Biochemist: The target is a DUF6875 domain-containing protein from Kribbella: MLTYAGVDSLGLHLYSGSDLPAEHSPERETVETILQWASGYLTNPHEDLGRNGPVCPFVSASLRKDLFRVAVHPGTPDPDQVAEMVLRYKDWFGTLEPTEGAGAQFKTVLIAFPDLDDDAVGEVIDGVQLRLKPYFVADGLMLGQFHQLPPEAGGLWNPDFRPLHAPVALLAIRHMVRSDLPFLIDEPAFVTQYERIFGTS

The starting nanobody, numbered sequentially along its chain, is: QVQLQESGGGLVQAGGSLRLSCAASGSVSSTDWMGWYRQAPGKQREFVAISNAALAKYAGSVKGRFTISRDNAKNTVYLQMNSLEPEDTAVYYCNVLNPNDDYWGQGTQVTVSA

Structure prediction before any mutation:
């Protein structure tokens, strides 16, 4: 288990496929559920759905390189508590090895909230994602949300595809990639930052 | 390397329809985004529509009038343009977007007369 040794005692921690929670712990069950979901949902061959949903472009490489990291925060924190925690994970994400080079793009941090009920996920997960997205985009990062009740995505040719659905409520941190432009295109300030990072075509 | 060839542009009266096609040569995954941008004379290139295997997005100015579709077996994306207006006059560019790269076609002219 990795820990963040900053001045803040929010209990920040990270697990991975090579560094799992203790056997029979509640955290172990949550981490294993998330790893199975990531491996099965995002990497499973499916001729009608395609591969690598629009949210996590490098899941297979991230898992293989042990750069797919998971935090588990039990309880029912409010939106302000979650926002503060997520901003600390954002700071930590910037310091996690690798910090530069091609390998850095595979870093992924998922922050899971297994005890949030269905009535809370909209305000806590979707609300925090919407509120914090500008701070992530400003630093060339993406913040994704997943839970059991996301808005229906509704693919044009596959209505069963649910890119934001997950078995556990979570927020995901990763580097922005070129194929993120469709998620930024409606906000001029985000497009400006995208162009600073990747250039204009 | 991916090369893109647009076709289907032309002159049409306001209220008319056109269908653009863009064939990709080279390796394009079904999860890559394929789409359309346009550029009117003296203006910046603007987003029109984009789709991958599961999702599509449209610019507000074309939503409900334009439909993007894709034939993954042929690596071809289409833009069905209905209820055309003079403001739709532009060069339309095909685009392929993946995590590391973007690719552009040479463009096809669409002219909508009043």

Structural biologist: All structures and binding outcomes here are computed, not measured.

Biochemist: In the binder's CDR2, I50 rests against target P182. Would I50F be a step backward?

Structural biologist: No, the prediction is more like standing still. The ring reaches target L181 as well as P182, for no apparent benefit, so I50 stays.

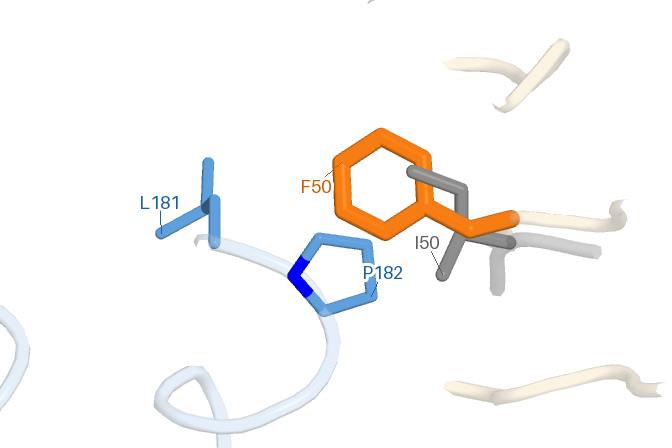
I50F beside target L181 and P182, with the old side chain gray, the new one orange and target residues blue. Dashes in these pictures mark polar contacts in a single prediction; the discussion ignores those that don't recur across predictions.

Biochemist: L55, also in CDR2, has no steady target contact. Does L55S help, hurt or do nothing?

Structural biologist: It hurts predicted binding badly, leaving no reliable pose. The starting contacts don't explain why.

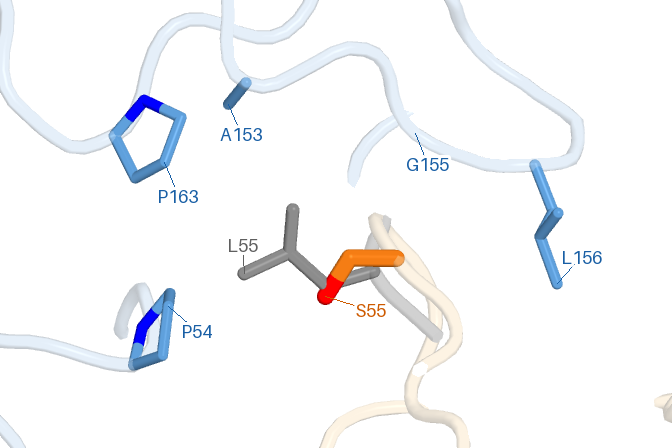
L55S laid onto the earlier pose, near target G155, L156 and P163.

Biochemist: N98 in CDR3 hydrogen-bonds to target S179, backbone to backbone. Is N98L beneficial?

Structural biologist: No, it is predicted to be very detrimental, with no convincing complex. Leucine has the same backbone groups, so the asparagine side chain may help shape the loop.

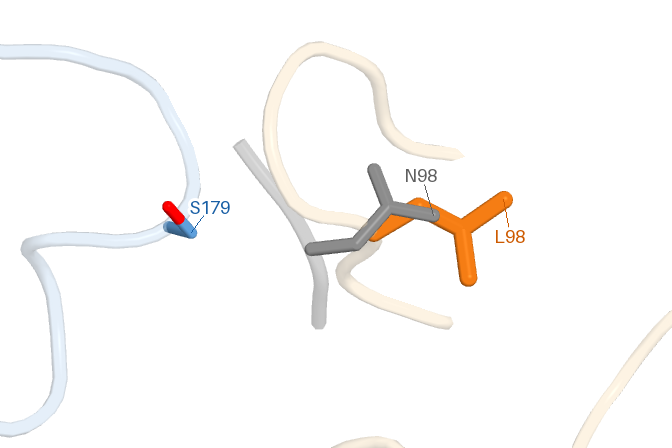
N98L beside target S179.

Biochemist: If we pair N98L with A56G, at a CDR2 position lacking steady contact, does the binder hold on differently?

Structural biologist: Yes, its modelled hold is far weaker than the starting design's, again without a dependable pose. N98L alone could account for that.

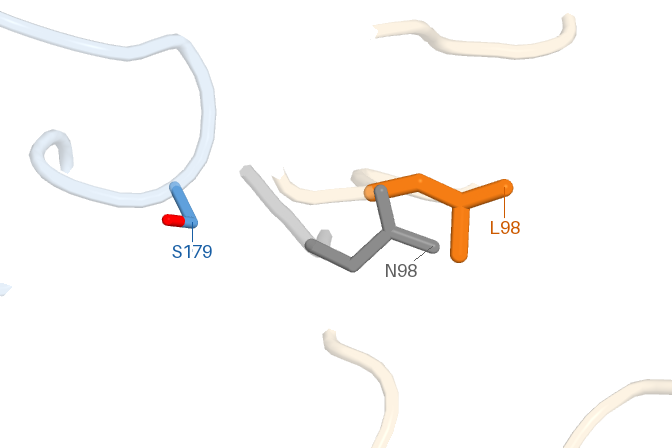
N98L, from the paired swap, beside target S179.

Biochemist: Binder N52 has no steady partner, and D101 grazes target R178. Can I order N52Q with D101E without losing binding?

Structural biologist: No, predicted binding drops sharply. The pose shifts, Q52 hydrogen-bonds and packs with target W157, and binder L55 meets target L156, while E101 still grazes R178. These added contacts don't explain the loss.

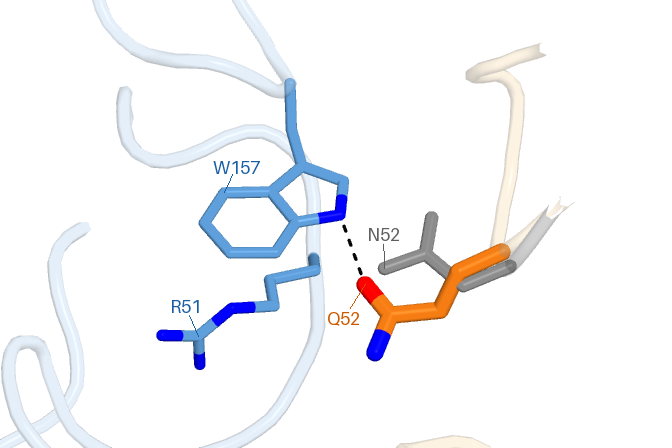
N52Q near target R51 and W157, with the old binder laid onto the new pose.

Biochemist: S30 in CDR1 brushes target G50 and R51, and L97 in CDR3 lies against target R178 and S179. Would S30G with L97Y be a setback?

Structural biologist: Yes, computed binding worsens greatly, and no trustworthy pose emerges. Tyrosine may be too bulky, or glycine may loosen CDR1.

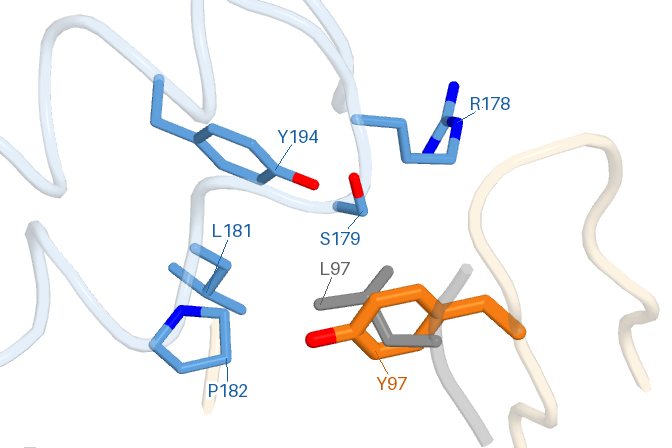
L97Y among target R178, S179 and P182.

Biochemist: Near L97, binder N100 makes a backbone hydrogen bond with target R178. How do you rate L97N with N100G?

Structural biologist: It hurts severely in the prediction, leaving the pose uncertain. Lost hydrophobic packing and a floppier CDR3 are both plausible causes.

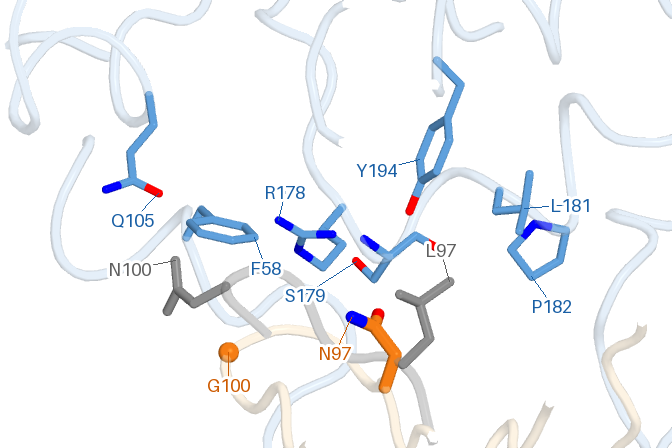
L97N and N100G near target Q105, R178 and S179.

Biochemist: S30 only skims the target, as does binder D102 at target R178 and S201. Is S30D with D102S beneficial?

Structural biologist: Yes, the predicted gain is large, making this the best design so far. In a shifted pose, D30 meets target N52, and binder T31, A53 and A54 gain target G53, R51 and L49, respectively. S102 remains peripheral. Negative charge near target R51 may help, but neither swap is tested alone.

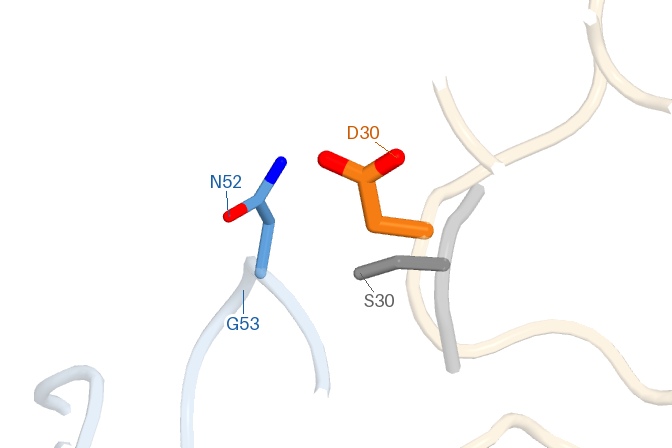
S30D near target N52 and G53, with the old binder laid onto the new pose.

Biochemist: In that design, Y58 grazes target D186, while P99 nestles against target F58 and V177 and bonds to R178's backbone. Does Y58T with P99G change the hold?

Structural biologist: Yes, the predicted hold is much weaker. G99 makes backbone bonds to target R178 and S179 but loses the hydrophobic packing, and T58 has no steady contact. Among other changes, binder W33 loses target F183. Proline's ring probably supplies both packing and rigidity, though Y58T may share the blame.

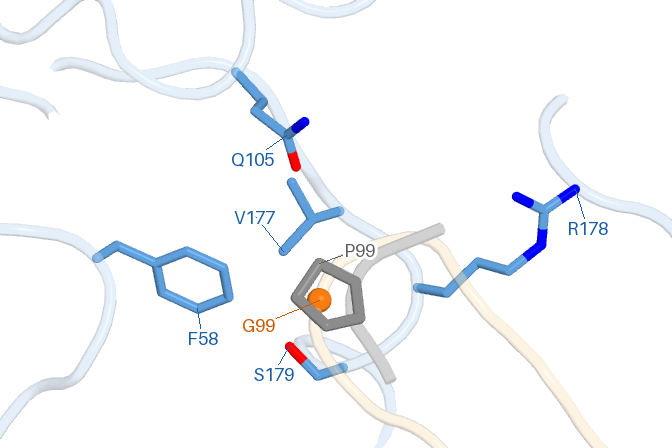
P99G near target F58, V177, R178 and S179.

Biochemist: Binder A53 leans on target R51. Can I safely order A53G?

Structural biologist: Yes, binding is expected to improve, and this becomes the best design so far. The glycine lightly touches target L49, G50, R51 and W157, while binder T31 loses target G53. Dropping the methyl may let CDR2 settle more comfortably.

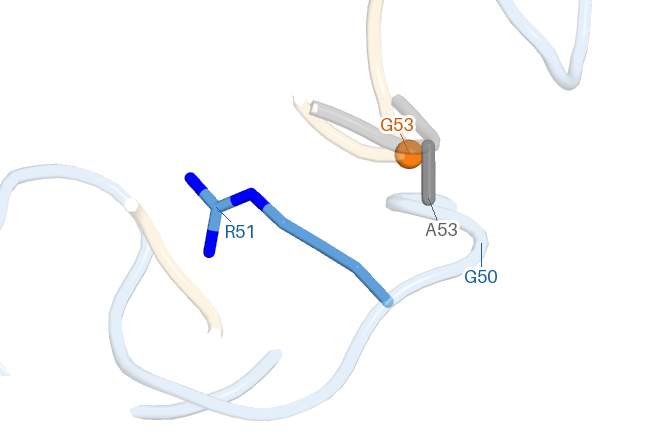
A53G beside target G50 and R51.

Biochemist: Near that glycine, L55 now sits against target G155, L156 and F183. Would G53E with L55F be a step backward?

Structural biologist: Yes, a large one in the prediction. E53 forms a salt bridge with target R51, and F55 keeps F183 while turning toward target P54, V55 and P163. But binder D30 loses target N52, and T31 loses target R51 and P57. The added bulk may displace CDR1.

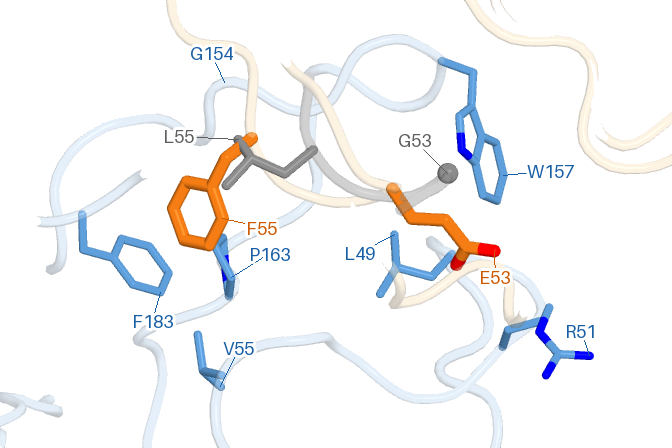
G53E and L55F near target R51, W157, P163 and F183.

Biochemist: W33 in CDR1 covers target P182 and F183 and, like N98, bonds to target S179's backbone. Is W33I with N98Y helpful, harmful or neutral?

Structural biologist: Very harmful, as modelled. The pose moves and both hydrogen bonds go. I33 touches S179 and P182 but misses F183, and Y98 makes only glancing contact. Isoleucine lacks tryptophan's broad ring and hydrogen-bond donor, which may matter, though position 98 is sensitive too.

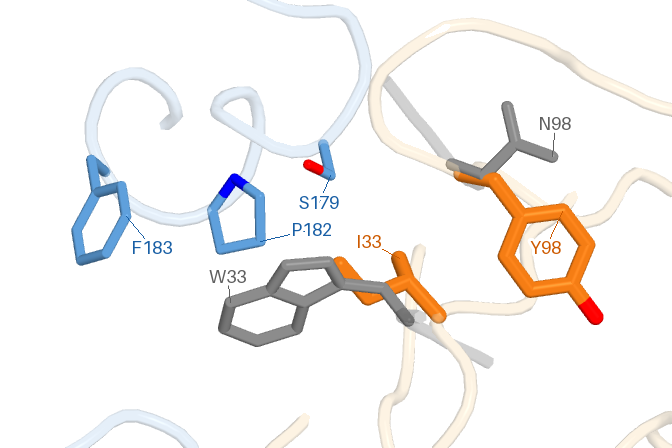
W33I and N98Y near target S179, P182 and F183.

Biochemist: Binder N100 now hydrogen-bonds to target Q105 as well as R178. Is N100Y beneficial?

Structural biologist: No, it is computed to be strongly detrimental. Both bonds vanish, the tyrosine just brushes target P57, and the pose shifts, taking W33 off target F183. This site seems to suit a compact polar side chain.

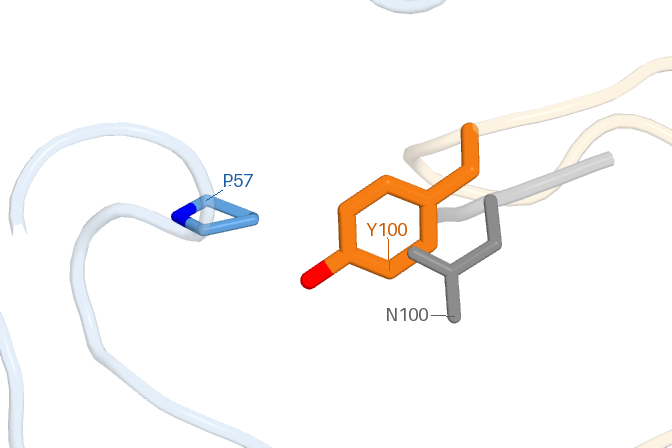
N100Y near target P57, with the old binder laid onto the new pose.

Biochemist: A56 now pairs backbones with target G155, and L97 contacts target R178, S179 and P182. Does the binder hold differently with A56P and L97Y?

Structural biologist: Yes, it loses much of its predicted hold and has no credible pose. Proline lacks a backbone NH, which could break the pairing, and tyrosine may again crowd its site.

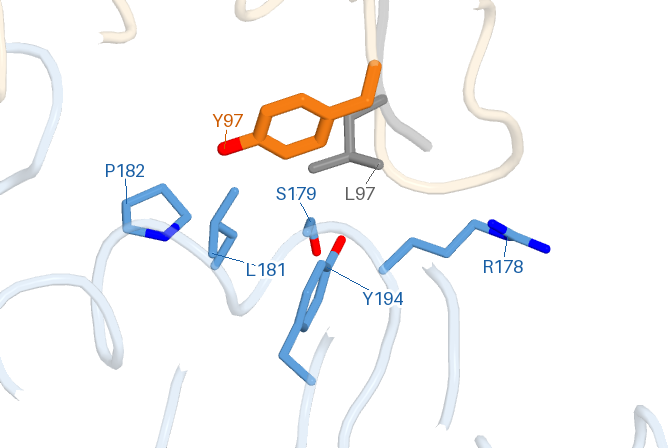
L97Y near target R178, S179, L181 and P182.

Biochemist: T31 rests on target R51 and P57, and L55 on target G155, L156 and F183. Can I order T31D with L55I without worry?

Structural biologist: No, binding is expected to fall steeply. D31 keeps only R51, and I55 only L156. Losing threonine's methyl or moving leucine's branch may spoil the fit.

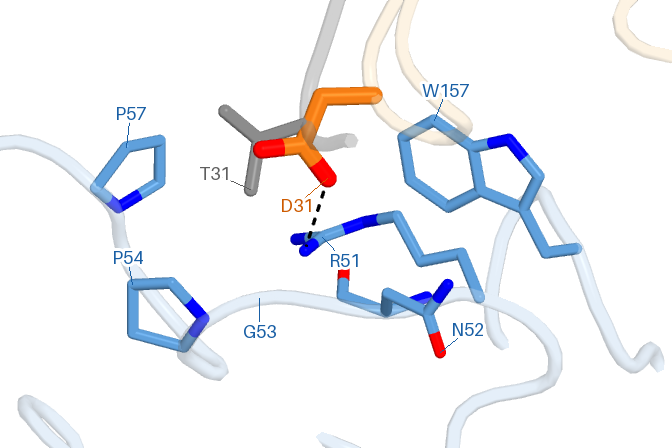
T31D near target R51 and P57.

Biochemist: Which design is best overall?

Structural biologist: The one carrying S30D, A53G and D102S, predicted to bind far better than the start, with a confident interface: QVQLQESGGGLVQAGGSLRLSCAASGSVSDTDWMGWYRQAPGKQREFVAISNGALAKYAGSVKGRFTISRDNAKNTVYLQMNSLEPEDTAVYYCNVLNPNDSYWGQGTQVTVSA

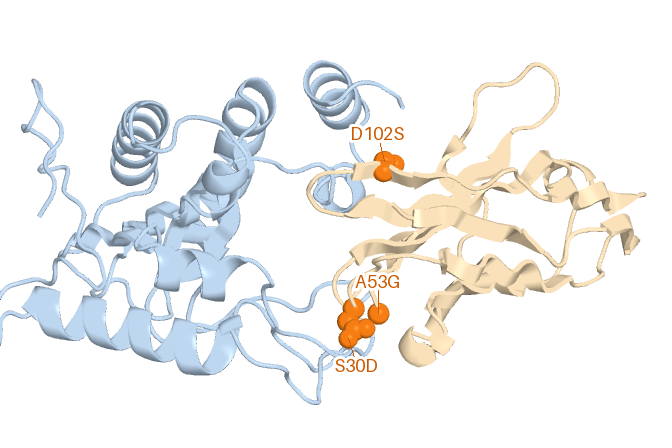
The final complex, with the target pale blue, the binder pale orange and side chains that differ from the start as orange spheres.

Biochemist: What does this target want from a binder?

Structural biologist: The predictions favor a CDR3 running along target V177 to S179, with leucine at 97 and proline at 99 for packing, and asparagines at 98 and 100 for hydrogen bonds. Binder W33 covers target P182 and F183, flanked by hydrophobic F47 and I50, while K57 pairs with target D186.

In CDR2 they favor glycine at 53, leucine at 55, and alanines at 54 and 56 whose backbones bond to target W157 and G155. Near target R51 and N52 they favor T31 and D30, the latter together with S102 in CDR3.

They argue against serine at 55, leucine at 98 and tyrosine at 100. Less certainly, since those swaps come in pairs, they also disfavor bulk at 53 or 97 and replacing W33 or P99. An extra contact, even a salt bridge, is no sure gain when existing ones are disturbed.